Sequence changes in a minibinder against ribosomal protein bS20

The target was bS20 from Bdellovibrionota, a protein of the small ribosomal subunit. The site was a largely helical surface, rich in arginine and lysine, with nonpolar side chains among them. All structures and binding outcomes came from computational prediction, and none was measured in the laboratory.

Target sequence: MANHKSSVKRAKQEKKRRMTNKTKTAASRTAVKALRAAVSKGDVAEARTLLVKAQSLLAKLAKSPAMKKQTASRKTSRLTKLVASINK

Starting binder, 79 residues: SMASPRTLRQLERKLDELEFAREDLEDIATLLKLAGEDAAEAIAKINQGKAVLSRKIRILKTFLRSQGVEVDPWDDDDD

Modelled complex:
Amino acid sequence: MANHKSSVKRAKQEKKRRMTNKTKTAASRTAVKALRAAVSKGDVAEARTLLVKAQSLLAKLAKSPAMKKQTASRKTSRLTKLVASINK
Amino acid sequence: SMASPRTLRQLERKLDELEFAREDLEDIATLLKLAGEDAAEAIAKINQGKAVLSRKIRILKTFLRSQGVEVDPWDDDDD
């Protein structure tokens, strides 16, 4: 019952989806690294801005199979506490 | 051979614990950098601990994937 054109289309869509998830993971990791660099400098204003960006990217990643929602919540909570530690 | 579902759940919990521990070391290293050059030796030792945890995490993820367990790729492209 397989429609050859339909099967090829699904395979292409699935491959594109995997590459998009890998790109989202890399973007999230880059944003987290940038955030940690700002914290290491003691730059509270930059750290707050980058925290918002990192939270947004982690939330988007958690909508995909690339990251479980519990993992995204844990990473976000820990990063928030890290930024708060220099926001005295 | 296939590990039981109960065993696989326990290994997933241990994986989470290892990732949690590595994130603690990441946080410590991040904060130690604020101390500047006085913390260089401490940072180097923290990074050695991170490397050990990264290897253990990689081994456990490889095993879990071989058992059909979905594991996120967060650190797959990391050093």

The binder met the target through its first helix and a loop near its C-terminus. Each design was made from, and compared with, the best one so far, called the parent.

The first design put glutamine in place of Leu31, which lay against target Leu82, and glutamate in place of Leu34, which rested on target Ser40 and Lys41. According to the model, this likely diminished binding greatly. No reliable bound arrangement emerged, perhaps because polar groups had replaced nonpolar packing at this end of the helix.

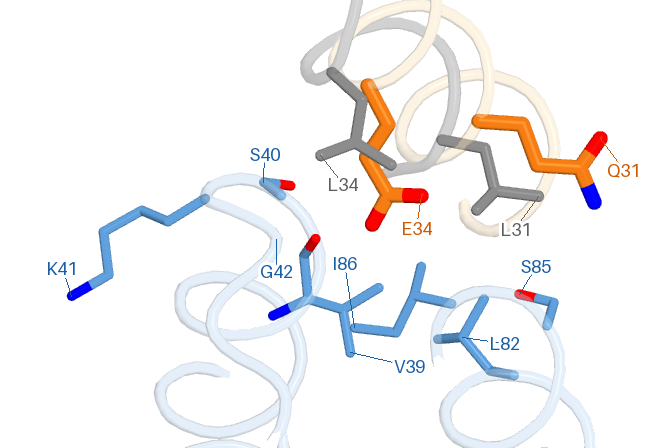
Leu31 to glutamine and Leu34 to glutamate, overlaid on the parent's pose near target Ser40, Lys41 and Leu82, with old side chains gray, new ones orange and target residues blue. These views use one predicted model apiece and draw its polar contacts as dashes; the discussion ignores those that don't recur across predictions.

Next came arginine in place of Glu23, glutamine in place of Glu26 and glutamate in place of Asp77. Glu23 had formed salt bridges with target Arg74, Lys75 and Arg78, Glu26 had contacted target Arg36, and Asp77 had grazed target Lys22 and Arg29. With these changes applied, binding was predicted to fall steeply. The model could not place the binder with confidence, plausibly because Arg23 would face three positive charges.

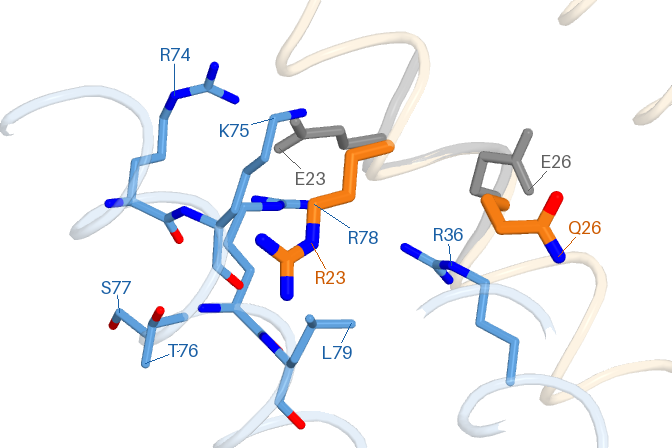
Glu23 to arginine and Glu26 to glutamine, overlaid on the parent's pose near target Arg36, Arg74, Lys75 and Arg78.

Another design had tryptophan in place of Asp27, tyrosine in place of Leu34 and glutamate in place of Trp74. Asp27 had paired with target Arg36 and Arg78, and Leu34 had lain on target Ser40 and Lys41. Trp74 had nestled among target Ser28, Arg29, Val32, Leu58, Leu61, Met67 and Lys75. In the model, this variant looked like a far worse binder than the parent. Its position was uncertain, and losing either the salt bridges or the large ring in that partly nonpolar pocket could have been responsible.

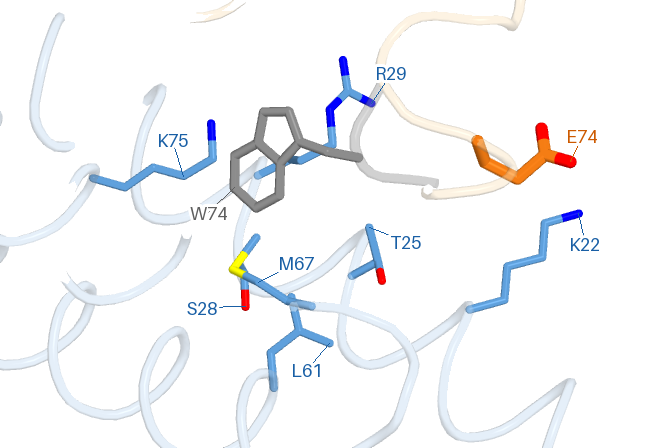
Trp74 to glutamate, overlaid on the parent's pose near target Ser28, Arg29, Leu61 and Met67.

Aspartate in place of Glu26, glutamate in place of Asp27 and valine in place of Leu34 altered the residues facing target Arg36, Arg78, Ser40 and Lys41. Modeling suggested that the binder lost much of its affinity. No dependable complex was obtained although every charge was preserved, so side-chain length and shape probably mattered too.

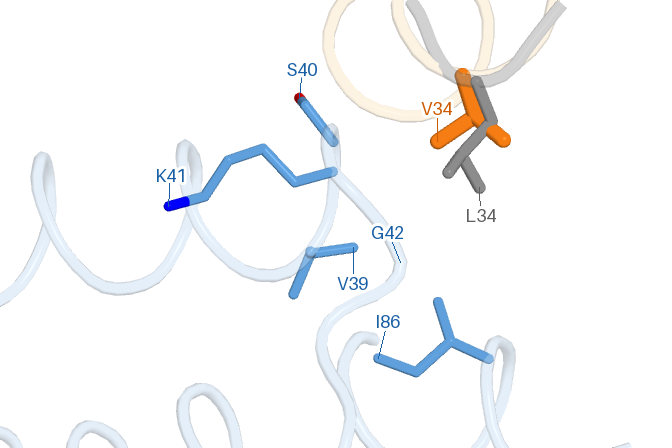
Leu34 to valine, near target Val39, Ser40 and Lys41.

The next design carried glycine in place of Lys33, glycine in place of Ala39 and alanine in place of Ile46. Lys33 had leaned on target Ser40, while the other two, in the second helix, had no lasting target contact. With these in place, predicted binding was stronger, and this design became the parent. Gly33 only brushed Ser40, but binder Leu34 gained a backbone-to-backbone hydrogen bond with that serine. Binder Glu70 gained a hydrogen bond to target Lys68, which lost its salt bridge with binder Glu12. Removing the lysine may have let the helix settle closer, though no change was tested alone.

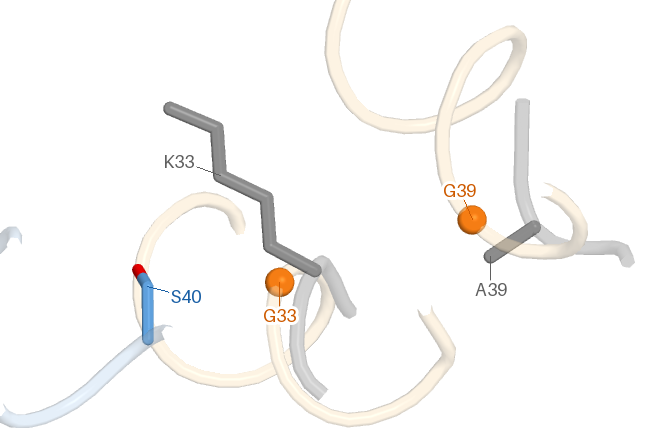
Lys33 to glycine and Ala39 to glycine, with target Ser40.

Aspartate in place of Glu23 was then combined with isoleucine in place of Thr30. Glu23 had bridged target Arg74, Lys75 and Arg78. Thr30 had hydrogen-bonded to target Arg36 and Ser40 and packed against Val39 and Leu82. The model indicated that the pair likely weakened binding severely. Asp23 paired with Arg36 and Lys75 but missed Arg74 and Arg78, while Ile30 touched only Arg36 and Val39. The shorter acid and the missing hydroxyl may both have been costly.

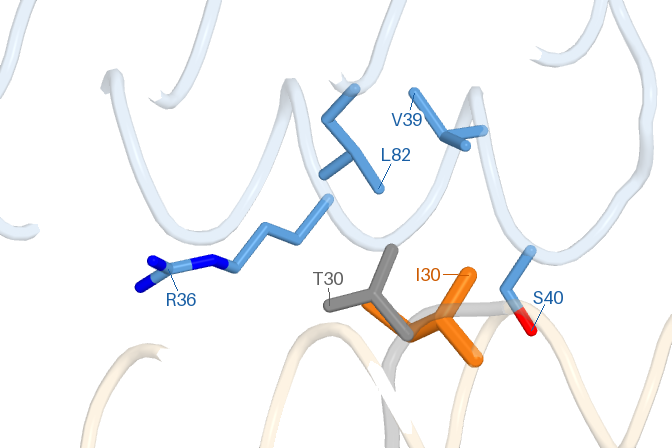
Thr30 to isoleucine, near target Arg36, Val39, Ser40 and Leu82.

Arginine in place of Phe20 and aspartate in place of Pro73 replaced residues that had rested on target Arg74 and Ala66, respectively. On applying both, binding was expected to go up, and the design was adopted as the parent. Arg20 still lay against Arg74 despite their like charges, and Asp73 only skimmed target Thr25 and Ala66, so these contacts did not explain the gain. Indirect effects may have contributed: binder Asp16 gained a salt bridge to Arg74, and binder Trp74 picked up contacts with target Arg29 and Leu58, although the loop lost contacts with target Lys68.

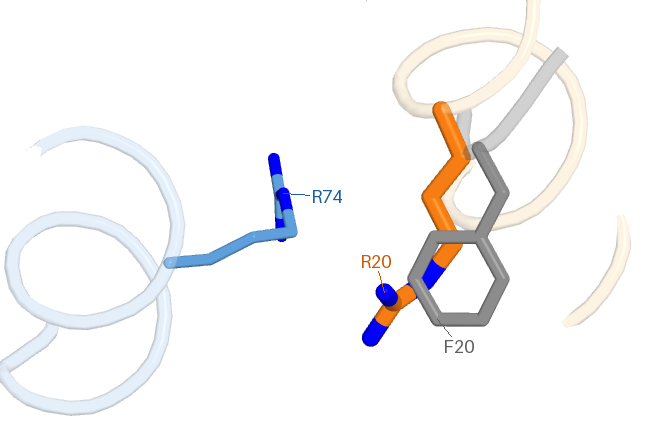
Phe20 to arginine, beside target Arg74.

The following design used proline in place of Glu23, the partner of target Arg74, Lys75 and Arg78, and glutamine in place of the lightly engaged Asp73. It looked, computationally, like a worse binder than the parent. Pro23 touched Arg78 but could form no salt bridge, and proline also tends to distort helices. A new backbone hydrogen bond from Gln73 to target Ala66 apparently did not compensate.

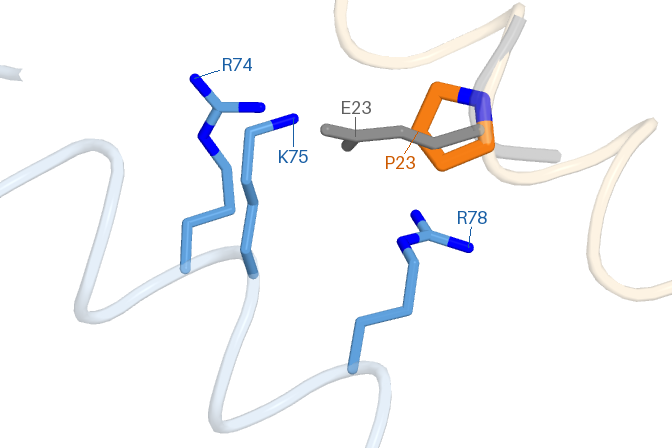
Glu23 to proline, near target Arg74, Lys75 and Arg78.

Threonine in place of Arg20, aspartate in place of Glu23 and glutamate in place of Asp27 changed the row facing target Arg36, Arg74, Lys75 and Arg78. Modeling suggested that the binder lost affinity. Thr20 no longer lay on Arg74, and each new acid bridged only Arg78. The original side-chain lengths seemed better suited to reaching several charges at once.

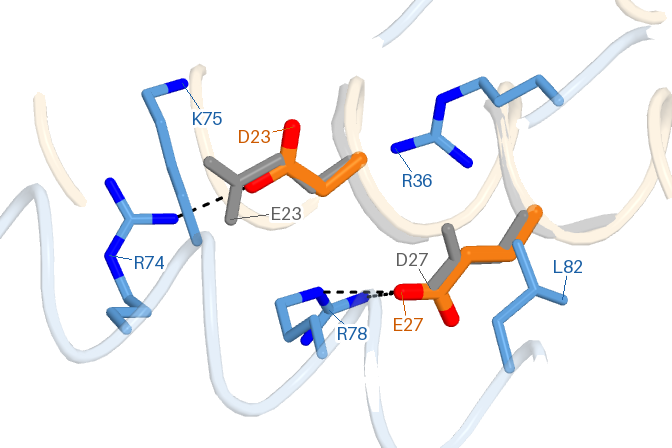
Glu23 to aspartate and Asp27 to glutamate, near target Arg36, Arg74, Lys75 and Arg78.

A further design had leucine in place of Glu12, phenylalanine in place of Arg20 and aspartate in place of Leu34. The old residues had, in turn, grazed target Lys68, lain on target Arg74, and both packed against and hydrogen-bonded to target Ser40. With the three in place, modeled binding was far weaker than for the parent. Leu12 made no stable contact, Phe20 stayed on Arg74, and Asp34 scarcely reached Ser40. Because earlier parents had tolerated Phe20, position 34 was the likelier cause.

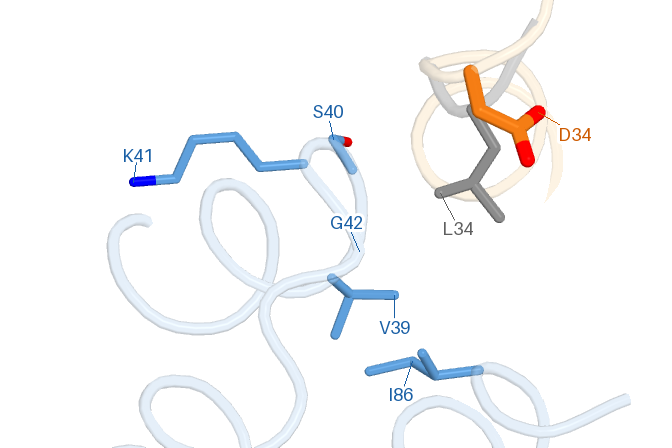
Leu34 to aspartate, near target Val39, Ser40 and Lys41.

Lysine in place of Ile28, which made no persistent target contact, accompanied glutamate in place of Asp77, which only brushed target Arg29. By the model's account, this likely had no effect on binding. Binder Glu77 and Asp79 formed salt bridges to Arg29 while binder Asp78 lost its own, suggesting that the tail's acids could substitute for one another.

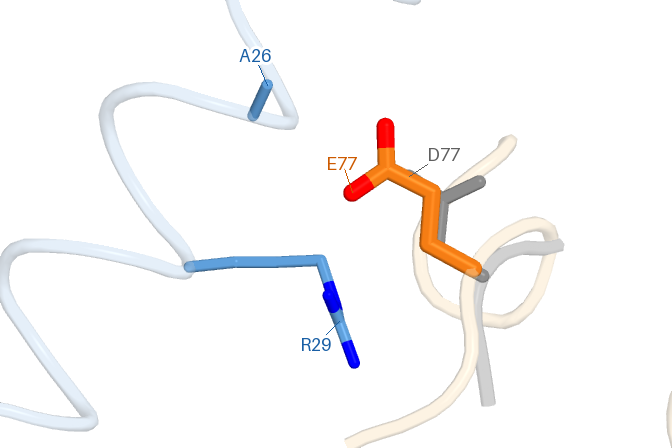
Asp77 to glutamate, near target Ala26 and Arg29.

Tyrosine in place of Asp27, the partner of target Arg36 and Arg78, was paired with glutamine in place of Asp77, on the fringe of target Arg29. Once these were applied, predicted binding dropped sharply. Gln77 hydrogen-bonded to Arg29, while Tyr27 lay against target Lys81 and Leu82. Both of Asp27's salt bridges disappeared, as did hydrogen bonds from binder Glu26, Thr30 and Leu34, suggesting that the bulky neutral ring disturbed the helix's fit.

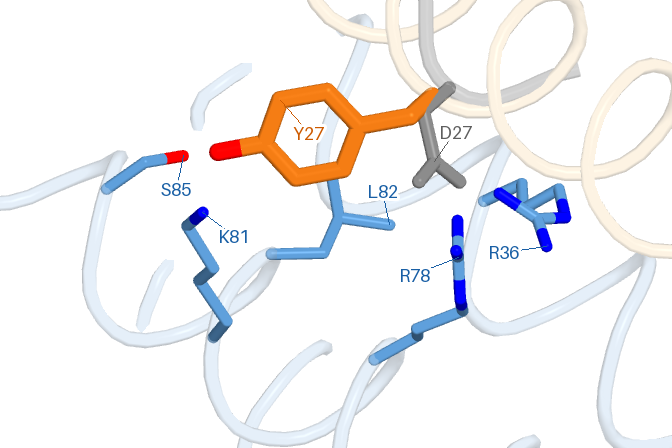
Asp27 to tyrosine, near target Arg36, Arg78, Lys81 and Leu82.

Tyrosine in place of Arg22 and lysine in place of Ile28, both out of regular contact with the target, joined glutamate in place of Asp77, beside target Arg29. In the prediction, this variant looked neither better nor worse than the parent. Tyr22 and Lys28 stayed unengaged, and a backbone hydrogen bond between Glu77 and Arg29 may have offset the loss of binder Asp78's salt bridge.

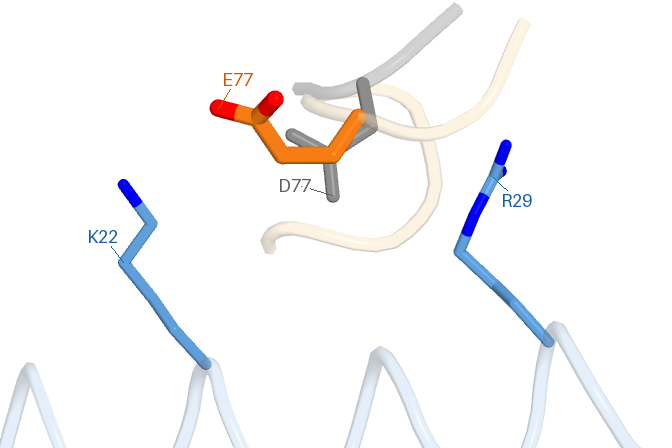
Asp77 to glutamate, near target Lys22 and Arg29.

Lysine in place of Glu23, lysine in place of Gly33 and tyrosine in place of Glu70 followed. Glu23 had bridged target Arg74, Lys75 and Arg78, while the others had lightly touched target Ser40 and Lys68, respectively. Modeling suggested a large loss of affinity. No credible binding mode was found, and as with arginine earlier, repulsion at position 23 was a reasonable suspect.

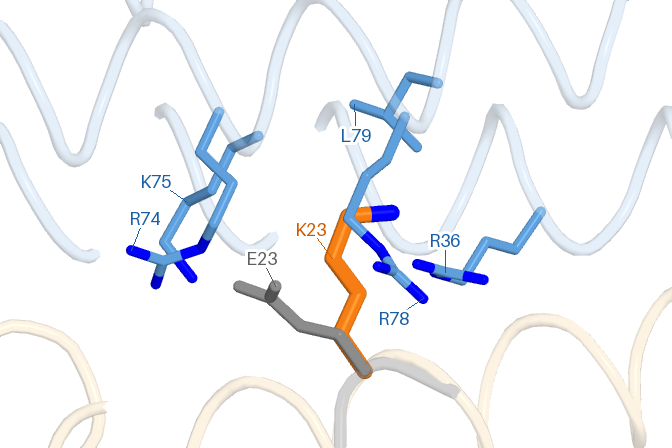
Glu23 to lysine, overlaid on the parent's pose near target Arg74, Lys75 and Arg78.

Aspartate in place of Glu37 and isoleucine in place of Ala46, at second-helix positions with no sustained target contact, came with glutamate in place of Asp77, near target Arg29. With these in place, computed binding was about the same as for the parent. Glu77 took over the Arg29 salt bridge from binder Asp78. That isoleucine could return hinted that Ala46 had contributed little to the earlier gain.

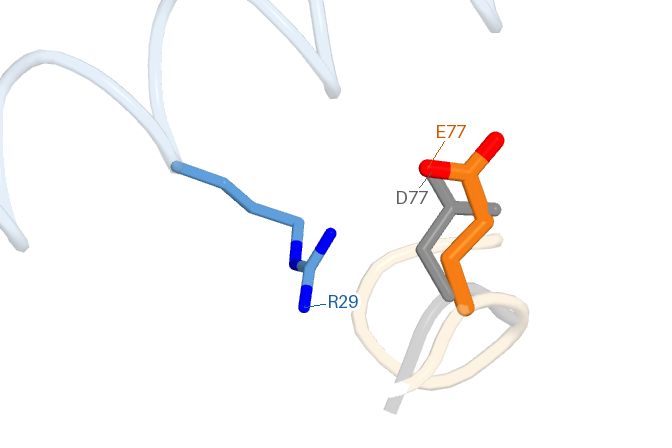
Asp77 to glutamate, beside target Arg29.

Lysine in place of Glu19, which had paired with target Arg74, was combined with alanine in place of Leu34, which had rested on target Ser40. From what the model indicated, this likely diminished binding. Lys19 did not engage the target, and binder Asp16 also lost its bridge to Arg74. Ala34 kept the backbone hydrogen bond to Ser40 but not the packing, so both changes may have contributed.

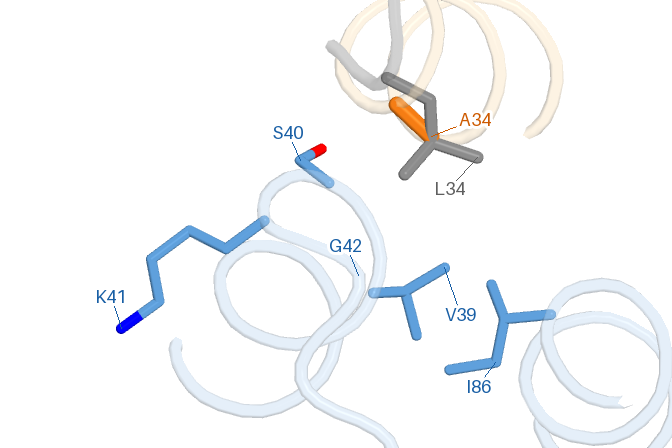
Leu34 to alanine, near target Val39, Ser40 and Lys41.

The best design overall was the seventh, which differed from the start by Arg20, Gly33, Gly39, Ala46 and Asp73. It was predicted to bind far better than the starting binder, with a confidently modeled interface.

Final sequence: SMASPRTLRQLERKLDELERAREDLEDIATLLGLAGEDGAEAIAKANQGKAVLSRKIRILKTFLRSQGVEVDDWDDDDD

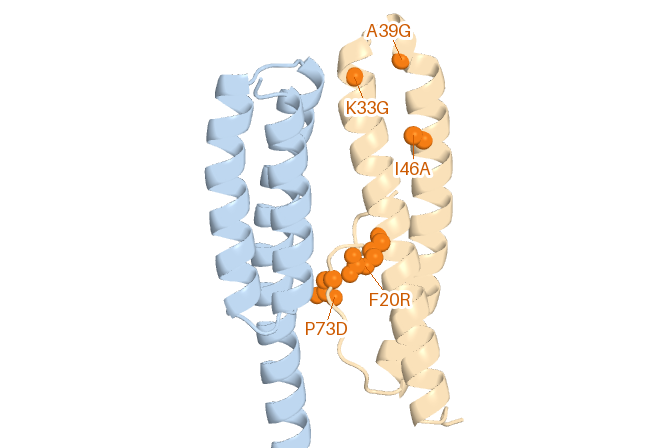
The final complex, with the target pale blue, the binder pale orange and side chains differing from the start as orange spheres.

The predictions favored an acidic helix face against this basic target: binder Asp16 and Glu19 for target Arg74, Glu23 for Arg74, Lys75 and Arg78, Asp24 for Arg78, Glu26 for Arg36, and Asp27 for Arg36 and Arg78. Further along, they favored Thr30, which combined hydrogen bonding with packing, and leucines at 31 and 34 against target Leu82 and Ser40, possibly helped by a small residue at 33. In the loop, the modeled interface relied on the large ring of Trp74 in the pocket lined by target Val32, Leu58, Leu61 and Met67, with a tail acid for target Arg29.

Binder positions 22, 28, 37, 46 and 77 tolerated the changes made in the neutral designs. Although always tested alongside other changes, the features to avoid appeared to be positive charge at 19 or 23, proline at 23, aromatic rings at 27, acids of a different length at 23 or 27, and replacement of Thr30, Leu31, Leu34 or Trp74.